# Fitting an antibody to a plasmid maintenance system killer protein

The site on this bacterial plasmid maintenance system killer protein posed a problem of mixed chemistry. A loop bearing isoleucine and proline lay among charged side chains, so a binder had to cover nonpolar surface while accommodating groups that are costly to remove from water.

Target sequence: MIKNFACKETEKIFNRRISLKLPRDIQKTARRKLEILEGAEILMDLRIPPNNHLEKLSKDRNGQYSIRINDQWRICFEWRGGDAYNVEIVDYH

Starting antibody Fv: VH: QVQLVQSGAEVKKPGASVKVSCKASGYTFTSAADNWMRQAPGQGLEWMGWILIISGFTTYADKFQGRVTFTLDTSISTAYMELSRLRSDDTAVYYCARYPLGEGGINKGLSIWGQGTLVTVSS VL: DVVMTQSPLSLPVTLGQPASISCRSSQSLLDSQGKNYLHWYLQKPGQSPQLLIYLASNRFSGVPDRFSGSGSGTDFTLKISRVEAEDVGVYYCMQDYDEALTFGQGTKLEIK

Computed backbone of the complex, before any changes:
């Protein structure tokens, strides 16, 4: 389950609101990916569907994971005890 | 290990609905995604969408949005695909297929397929 | 959606001879970890599709070693080193890089 967000715009999208700060064309896909993240019980659940492209992050985000929205945008999060923390939509370009 | 067994062939009239079942048996019915495809006579494979088994979350291909519904009955390890407002060009073999269980984590494509369900739509 | 284009669409082959099937995608299927989200299937007459090759080059369990896959990015090839009678059917490439799964048109392999 998602326990908190690192970003108000990400929280808006999860709650079915439109962000004026993020590109409009990613918000439907982002919300769908957030719902997939919400429903996951173990980290490996996020490897399905494969288009999530689950990745363990390094450097500035060491200890975090991401799932893909598109080739530019990702959802980054920490995973602890079956839950997601500090969930954030990130420009990964 | 995991087998997908689909319901039998159906004959429908235009405007009707059809509901195809896909029962998982063998190993454990655990975290997975059931995908639905169809194949019109002499044609290729067309993806219709998927349902996540753990959450019931659905994705529908744009072509079928508004006409197709995926559901689950986890008590009997069965997924369903319902297609409404049938037309003659919905005549096809309908397949369910799934990715392997999430453990091991390797994407092997759709490796487990049901036997197919022929749906014929004619007046 | 990602468009998958196969060639040839019809492939008559003499028993024991090699066969080669091409698949091209409208966008790269290569992820940041070096994986190509491209899979090959065989649909024998009257059967469901069966997986042959996953992630472009990995032979699925029980698939004979005469089958091989290669390629990366947008261009992929399936090869059969020596065609046998049991290899008859329609071959499909499929991508799952994108949310919508898409298949090639199919290549019908026949013994001539």
């Amino acid at each position: 389950m998602i326990k908190n967000f690192a970003c108000k715009e990400t929280e808006k999208i999860f709650n079915r609101r439109i962000s004026l700060k993020l590109p409009r064309d990613i918000q439907k896909t982002a919300r769908r990916k957030l719902e997939i993240l919400e429903g996951a019980e173990i980290l490996m659940d996020l490897r399905i569907p494969p288009n999530n492209h689950l990745e363990k992050l390094s450097k500035d985000r060491n200890g975090q994971y991401s799932i893909r929205i598109n080739d530019q945008w990702r959802i980054c999060f920490e995973w602890r005890g079956g839950d997601a923390y500090n969930v954030e939509i990130v420009d990964y370009h | 290990q995991v087998q997908l067994v689909q319901s039998g062939a159906e004959v429908k009239k235009p405007g009707a609905s059809v509901k195809v079942s896909c029962k998982a048996s063998g190993y454990t019915f655990t975290s997975a995604a059931d995908n639905w495809m169809r194949q019109a006579p002499g044609q290729g494979l067309e993806w219709m969408g998927w349902i996540l088994i753990i959450s019931g979350f659905t994705t529908y291909a744009d072509k079928f949005q508004g006409r197709v519904t995926f559901t689950l009955d986890t008590s009997i390890s069965t997924a369903y695909m319902e297609l409404s407002r049938l037309r003659s060009d919905d005549t096809a073999v309908y397949y369910c297929a799934r990715y392997p269980l999430g453990e091991g984590g390797i994407n092997k494509g759709l490796s487990i397929w049901g036997q197919g369900t022929l749906v014929t739509v004619s007046s | 959606d990602v468009v998958m284009t196969q060639s040839p669409l019809s492939l008559p082959v003499t028993l024991g001879q090699p066969a080669s099937i091409s698949c091209r995608s409208s966008q790269s299927l290569l992820d940041s970890q070096g994986k190509n989200y491209l899979h090959w299937y065989l649909q024998k007459p009257g059967q469901s599709p069966q997986l042959l090759i996953y992630l472009a080059s990995n032979r699925f369990s029980g698939v004979p070693d005469r089958f091989s896959g290669s390629g990366s990015g947008t261009d992929f090839t399936l090869k059969i080193s020596r065609v046998e009678a049991e290899d008859v059917g329609v071959y499909y490439c499929m991508q799952d890089y994108d949310e919508a799964l898409t298949f090639g048109q199919g290549t019908k392999l026949e013994i001539k």

All structures and binding effects here were computed and would need experiments to confirm them. Numbering is sequential along each chain. Each candidate was compared with the parent sequence, the best design up to that point.

## The loop around target Pro50

The first candidate changed light-chain Tyr37 to Phe. The tyrosine had rested against target Pro50 and His53 and hydrogen-bonded to the histidine. The candidate ranked higher and became the parent sequence. Phe kept both packing contacts, while light-chain Ser32 gained a hydrogen bond to target Arg74 and light-chain Gln33 reached target Leu54 and Glu55. Removing the hydroxyl may have let this binder loop settle more favorably.

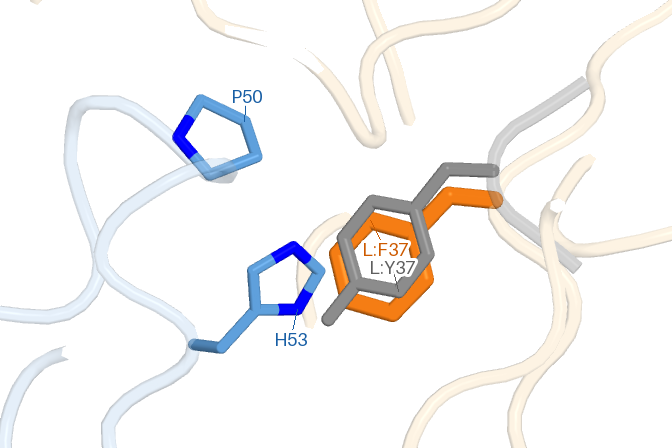
Light-chain Tyr37 to Phe is shown with the old side chain gray, the new one orange, and target Pro50 and His53 blue. The close-ups each come from a single predicted structure, whose polar contacts are dashed; a bond that most other predictions lack is treated as absent in the text.

The next candidate combined heavy-chain Thr58 to Asp with light-chain Phe37 to Tyr. The threonine backbone had hydrogen-bonded to target Arg32, and the phenylalanine had covered target Pro50 and His53. It scored far below the parent sequence, with no reliable binding arrangement. Since the starting design had formed an interface with Tyr37, Asp58 was the likelier cause of that uncertainty.

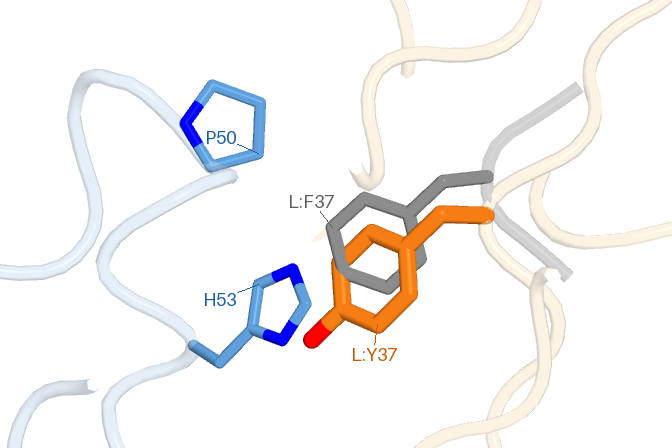
Light-chain Phe37 to Tyr appears beside target Pro50 and His53.

Heavy-chain Tyr99 to Trp came with heavy-chain Asn107 to Val, both in CDR-H3. Both old residues had touched target Pro50, and the tyrosine also Ile48. Predicted binding was stronger, and both mutations were kept. Trp spanned target Ile48, Pro49 and Pro50, while Val lay against Arg47 and Ile48. Heavy-chain Leu101 also reached target Met44, and light-chain Asp31 engaged target His53. A broader ring and a nonpolar neighbor probably suited this hydrophobic stretch, though neither was tested alone.

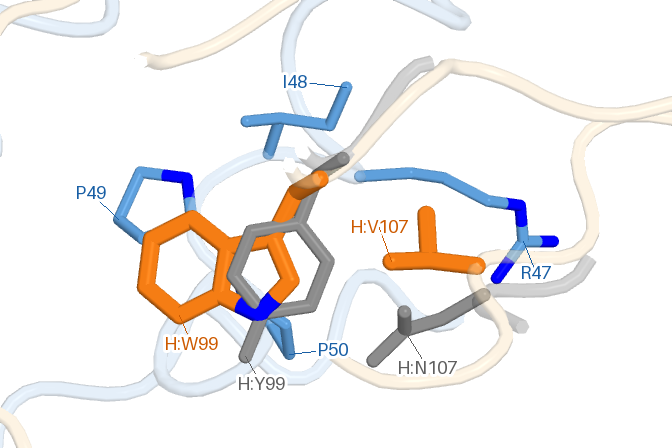
Heavy-chain Tyr99 to Trp and Asn107 to Val are drawn with target Arg47, Ile48, Pro49 and Pro50.

## The flanks of the loop

Heavy-chain Ser55 to Tyr was paired with light-chain Tyr97 to Leu. The serine had only grazed target Gly39. The tyrosine had packed against target His53 and Arg68, hydrogen-bonding to Asp71 and, through its backbone, to His53. This candidate ranked far lower. The new heavy-chain Tyr contacted target Ile36, Gly39 and Ala40, but Leu retained only the His53 packing, and heavy-chain Leu52 and Ile54 lost contacts. Either losing a polar aromatic group or crowding CDR-H2 could have been responsible.

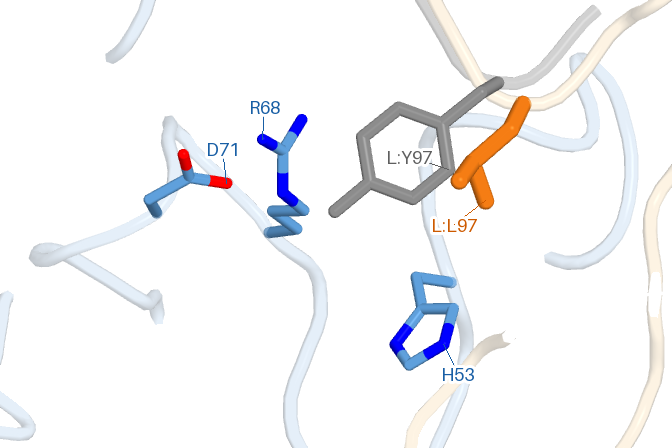
Light-chain Tyr97 to Leu is shown among target His53, Arg68 and Asp71.

Heavy-chain Leu101 to Phe accompanied light-chain Glu99 to His. The leucine had touched target Met44 and Ile48, and the glutamate had formed a salt bridge with target Arg32. Predicted binding was much weaker, and the antibody could not be placed with confidence. Extra bulk and lost charge pairing were both plausible causes.

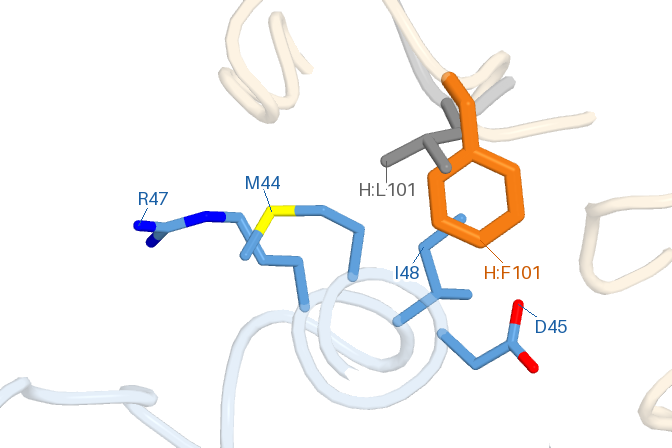
Heavy-chain Leu101 to Phe is overlaid on the parent's pose near target Met44, Asp45, Arg47 and Ile48.

## The helix carrying target Arg32

Heavy-chain Phe57 to Val was made with light-chain Leu101 to Val. The phenylalanine had lain across target Arg32, Glu35 and Ile36, whereas the leucine had no persistent target contact. The pair scored above the parent sequence and was carried forward. Heavy-chain Val57 touched only Glu35, and light-chain Val101 still lacked a steady partner. Heavy-chain Ser31 and Thr59 gained packing against target Asp45 and Arg32, respectively, and the light-chain Asp98 backbone bonded to target Asn51, although the bond to target Arg74 disappeared. Smaller side chains may have let their neighbors fit more closely.

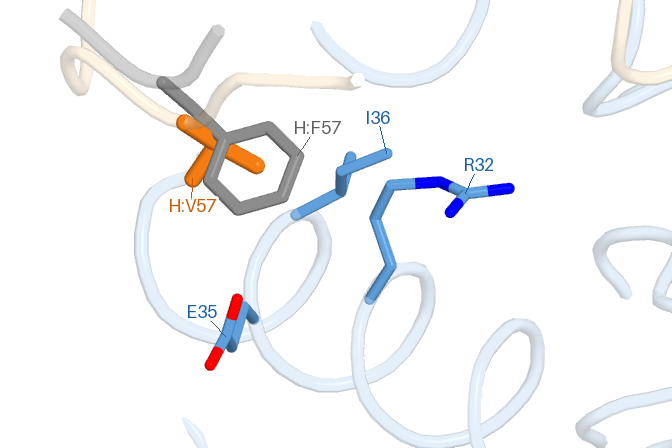
Heavy-chain Phe57 to Val appears with target Arg32, Glu35 and Ile36.

Next came heavy-chain Val57 to Glu and light-chain Asp96 to Trp, at positions touching target Glu35 and Pro50, respectively. The candidate ranked far lower and gave no dependable model of the complex. Repulsion from Glu35 or an oversized ring against Pro50 could have explained this.

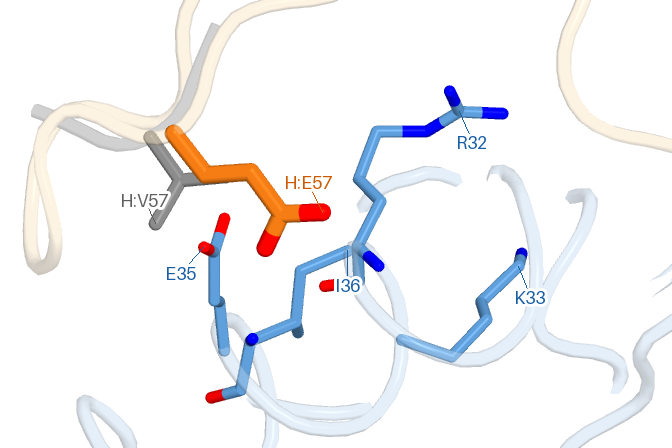
Heavy-chain Val57 to Glu is overlaid on the parent's pose beside target Arg32, Lys33, Glu35 and Ile36.

Heavy-chain Thr59 to Asp was combined with light-chain Glu99 to Leu. The threonine had packed against and hydrogen-bonded to target Arg32. The glutamate had formed salt bridges with target Arg32 and Lys33, touched Thr29 and made a backbone hydrogen bond to Asn51. Predicted binding was about the same, so the parent sequence stayed. Leu kept only the Thr29 contact, but Asp formed its own salt bridge with Arg32. An acid on the heavy chain may have compensated for the one removed from the light chain.

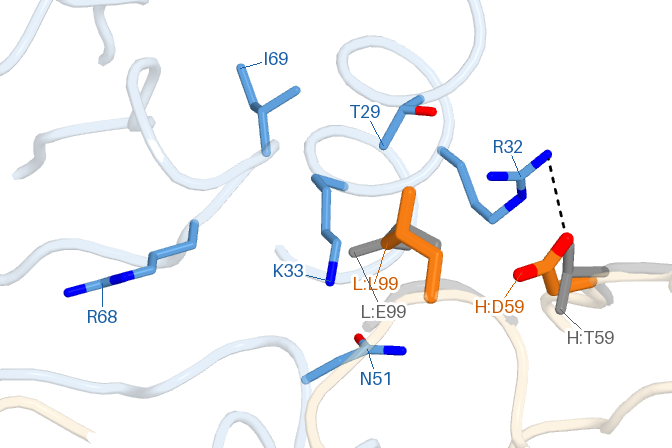
Light-chain Glu99 to Leu and heavy-chain Thr59 to Asp are drawn with target Thr29, Arg32, Lys33 and Asn51.

## The acidic edges of the site

Heavy-chain Ser31 to Pro and light-chain Ser32 to Arg replaced serines that had hydrogen-bonded to target Asp45 and Glu55, respectively. The candidate ranked about level and was not adopted. Pro touched Asp45 without the hydrogen bond. Arg formed a salt bridge with Glu55 and touched target Tyr92, but also approached target Arg74. The new attraction was perhaps offset by that like charge and the lost bond.

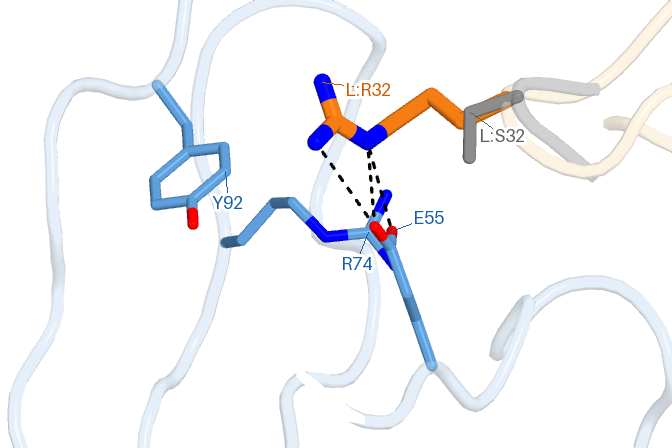
Light-chain Ser32 to Arg is shown near target Glu55, Arg74 and Tyr92.

Heavy-chain Ser55 to Arg came with light-chain Phe37 to Arg. The serine had brushed target Gly39, while the ring had covered target Pro50 and His53. This candidate scored below the parent sequence. Heavy-chain Arg55 paired with target Glu35 and touched Glu38 and Gly39, but light-chain Arg37 contacted only Pro50. Losing ring packing and placing a charge beside proline may have outweighed the added salt bridge.

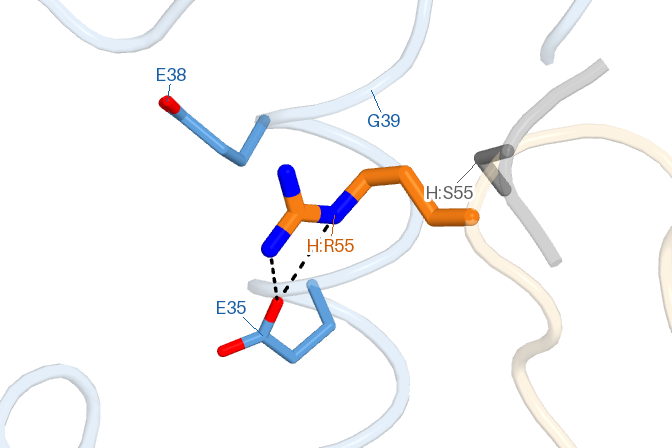
Heavy-chain Ser55 to Arg appears beside target Glu35, Glu38 and Gly39.

## The polar contacts of the light chain

Light-chain Glu99 to Phe, made alone, replaced the acid paired with target Arg32 and Lys33. Predicted binding was far weaker. The ring packed against target Thr29, Arg32, Lys33 and Asn51, but both salt bridges vanished, and light-chain Tyr97 and Asp98 lost contact with target Arg68. Packing apparently could not substitute for charge pairing here.

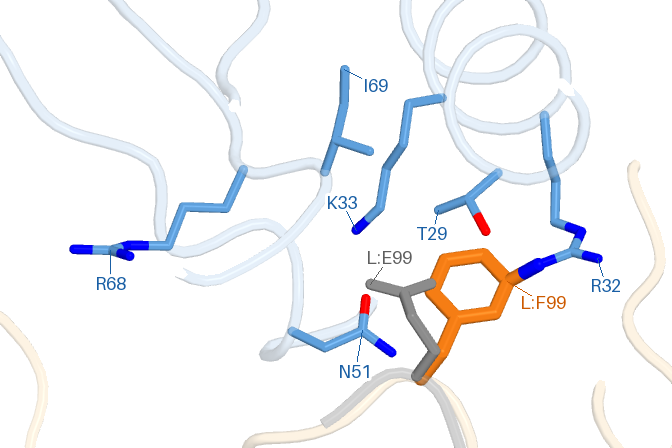
Light-chain Glu99 to Phe is drawn with target Thr29, Arg32, Lys33, Asn51 and Arg68.

Another candidate carried light-chain Gln33 to Met and light-chain Tyr97 to Val. The glutamine had bonded to the target Leu54 backbone and touched Glu55, while the tyrosine had engaged target His53, Arg68 and Asp71. It ranked far lower. Met kept only the Glu55 packing, and Val only its backbone bond to His53. Together with the earlier Leu substitution, this suggested a need for tyrosine's ring and hydroxyl, although neither candidate isolated that position.

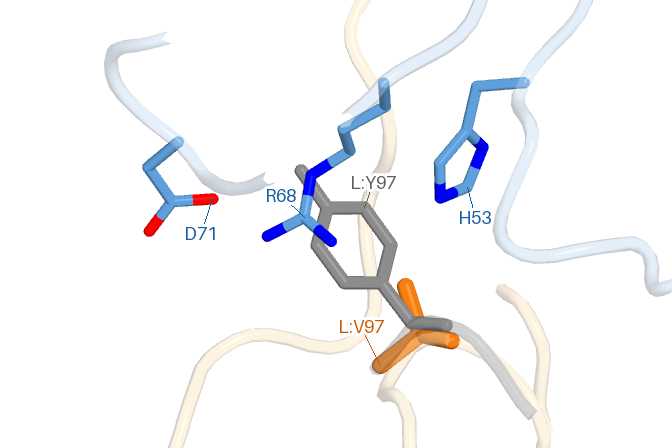
Light-chain Tyr97 to Val is shown with target His53, Arg68 and Asp71.

Light-chain Gln33 to Asp changed only the partner of target Leu54 and Glu55. The ranking was essentially unchanged, and the parent sequence was retained. Asp made no lasting contact, and light-chain Ser32 lost its bond to Glu55, so these peripheral interactions seemed to contribute little.

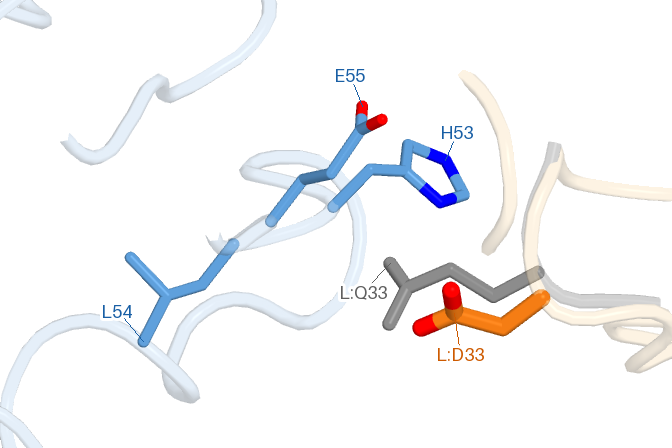
Light-chain Gln33 to Asp appears near target His53, Leu54 and Glu55.

Heavy-chain Val107 to Met was paired with light-chain Glu99 to Tyr. The valine had lain against target Arg47 and Ile48, and the glutamate had bridged to target Arg32 and Lys33. The pair scored far below the parent sequence. Met added a contact with target Pro50, but Tyr merely skimmed target Asn51. The missing acid was the likelier cause, though a cost from Met could not be excluded.

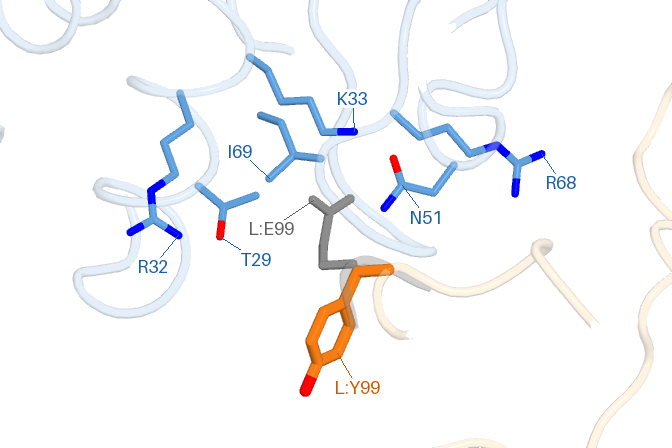
Light-chain Glu99 to Tyr is drawn among target Thr29, Arg32, Lys33, Asn51 and Arg68.

Light-chain Glu99 to Val put a small branched residue in place of the same partner of target Arg32 and Lys33. Predicted binding was much weaker. Val touched target Arg32, Lys33, Ile36 and Pro49 but could form no salt bridge. With small and large replacements both faring poorly, charge seemed more important than size.

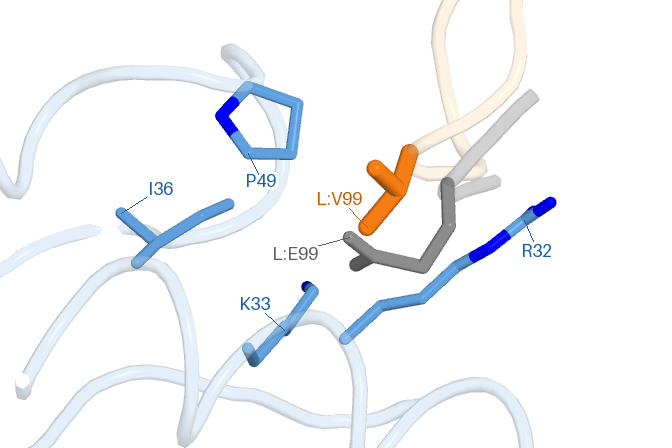
Light-chain Glu99 to Val is shown with the parent overlaid on the new pose, near target Arg32, Lys33, Ile36 and Pro49.

## The interface as a whole

The best design carried heavy-chain Phe57 to Val, Tyr99 to Trp and Asn107 to Val, with light-chain Tyr37 to Phe and Leu101 to Val. It ranked far higher than the start, and its interface was predicted with confidence.

Final antibody Fv: VH: QVQLVQSGAEVKKPGASVKVSCKASGYTFTSAADNWMRQAPGQGLEWMGWILIISGVTTYADKFQGRVTFTLDTSISTAYMELSRLRSDDTAVYYCARWPLGEGGIVKGLSIWGQGTLVTVSS VL: DVVMTQSPLSLPVTLGQPASISCRSSQSLLDSQGKNFLHWYLQKPGQSPQLLIYLASNRFSGVPDRFSGSGSGTDFTLKISRVEAEDVGVYYCMQDYDEAVTFGQGTKLEIK

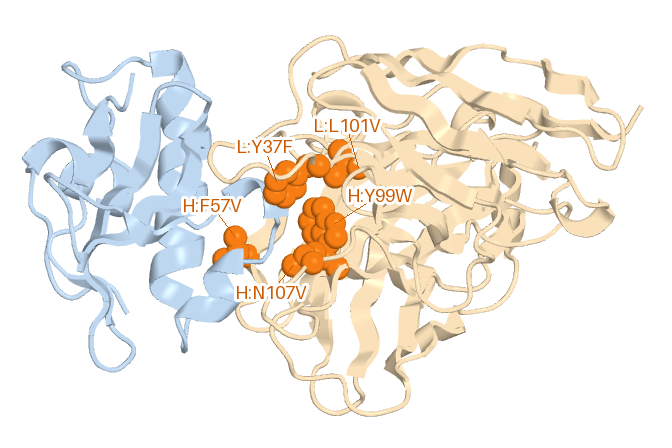
The final complex is shown with the target pale blue, the binder pale orange, and side chains differing from the start as orange spheres.

The predictions favored nonpolar cover for the target stretch from Arg47 to His53: a broad ring at heavy-chain 99, a compact hydrophobic residue at heavy-chain 107 and Phe at light-chain 37. They also favored keeping light-chain Tyr97 against target His53, Arg68 and Asp71, with a small nonpolar residue at heavy-chain 57, although most of these preferences came from paired mutations.

The clearest preference was for an acid beside target Arg32, supplied by light-chain Glu99 or possibly heavy-chain Asp59. The predictions argued against trading that charge for packing and, more tentatively, against acids at heavy-chain 57 or 58, Arg at light-chain 37, and large rings at light-chain 96 or heavy-chain 101.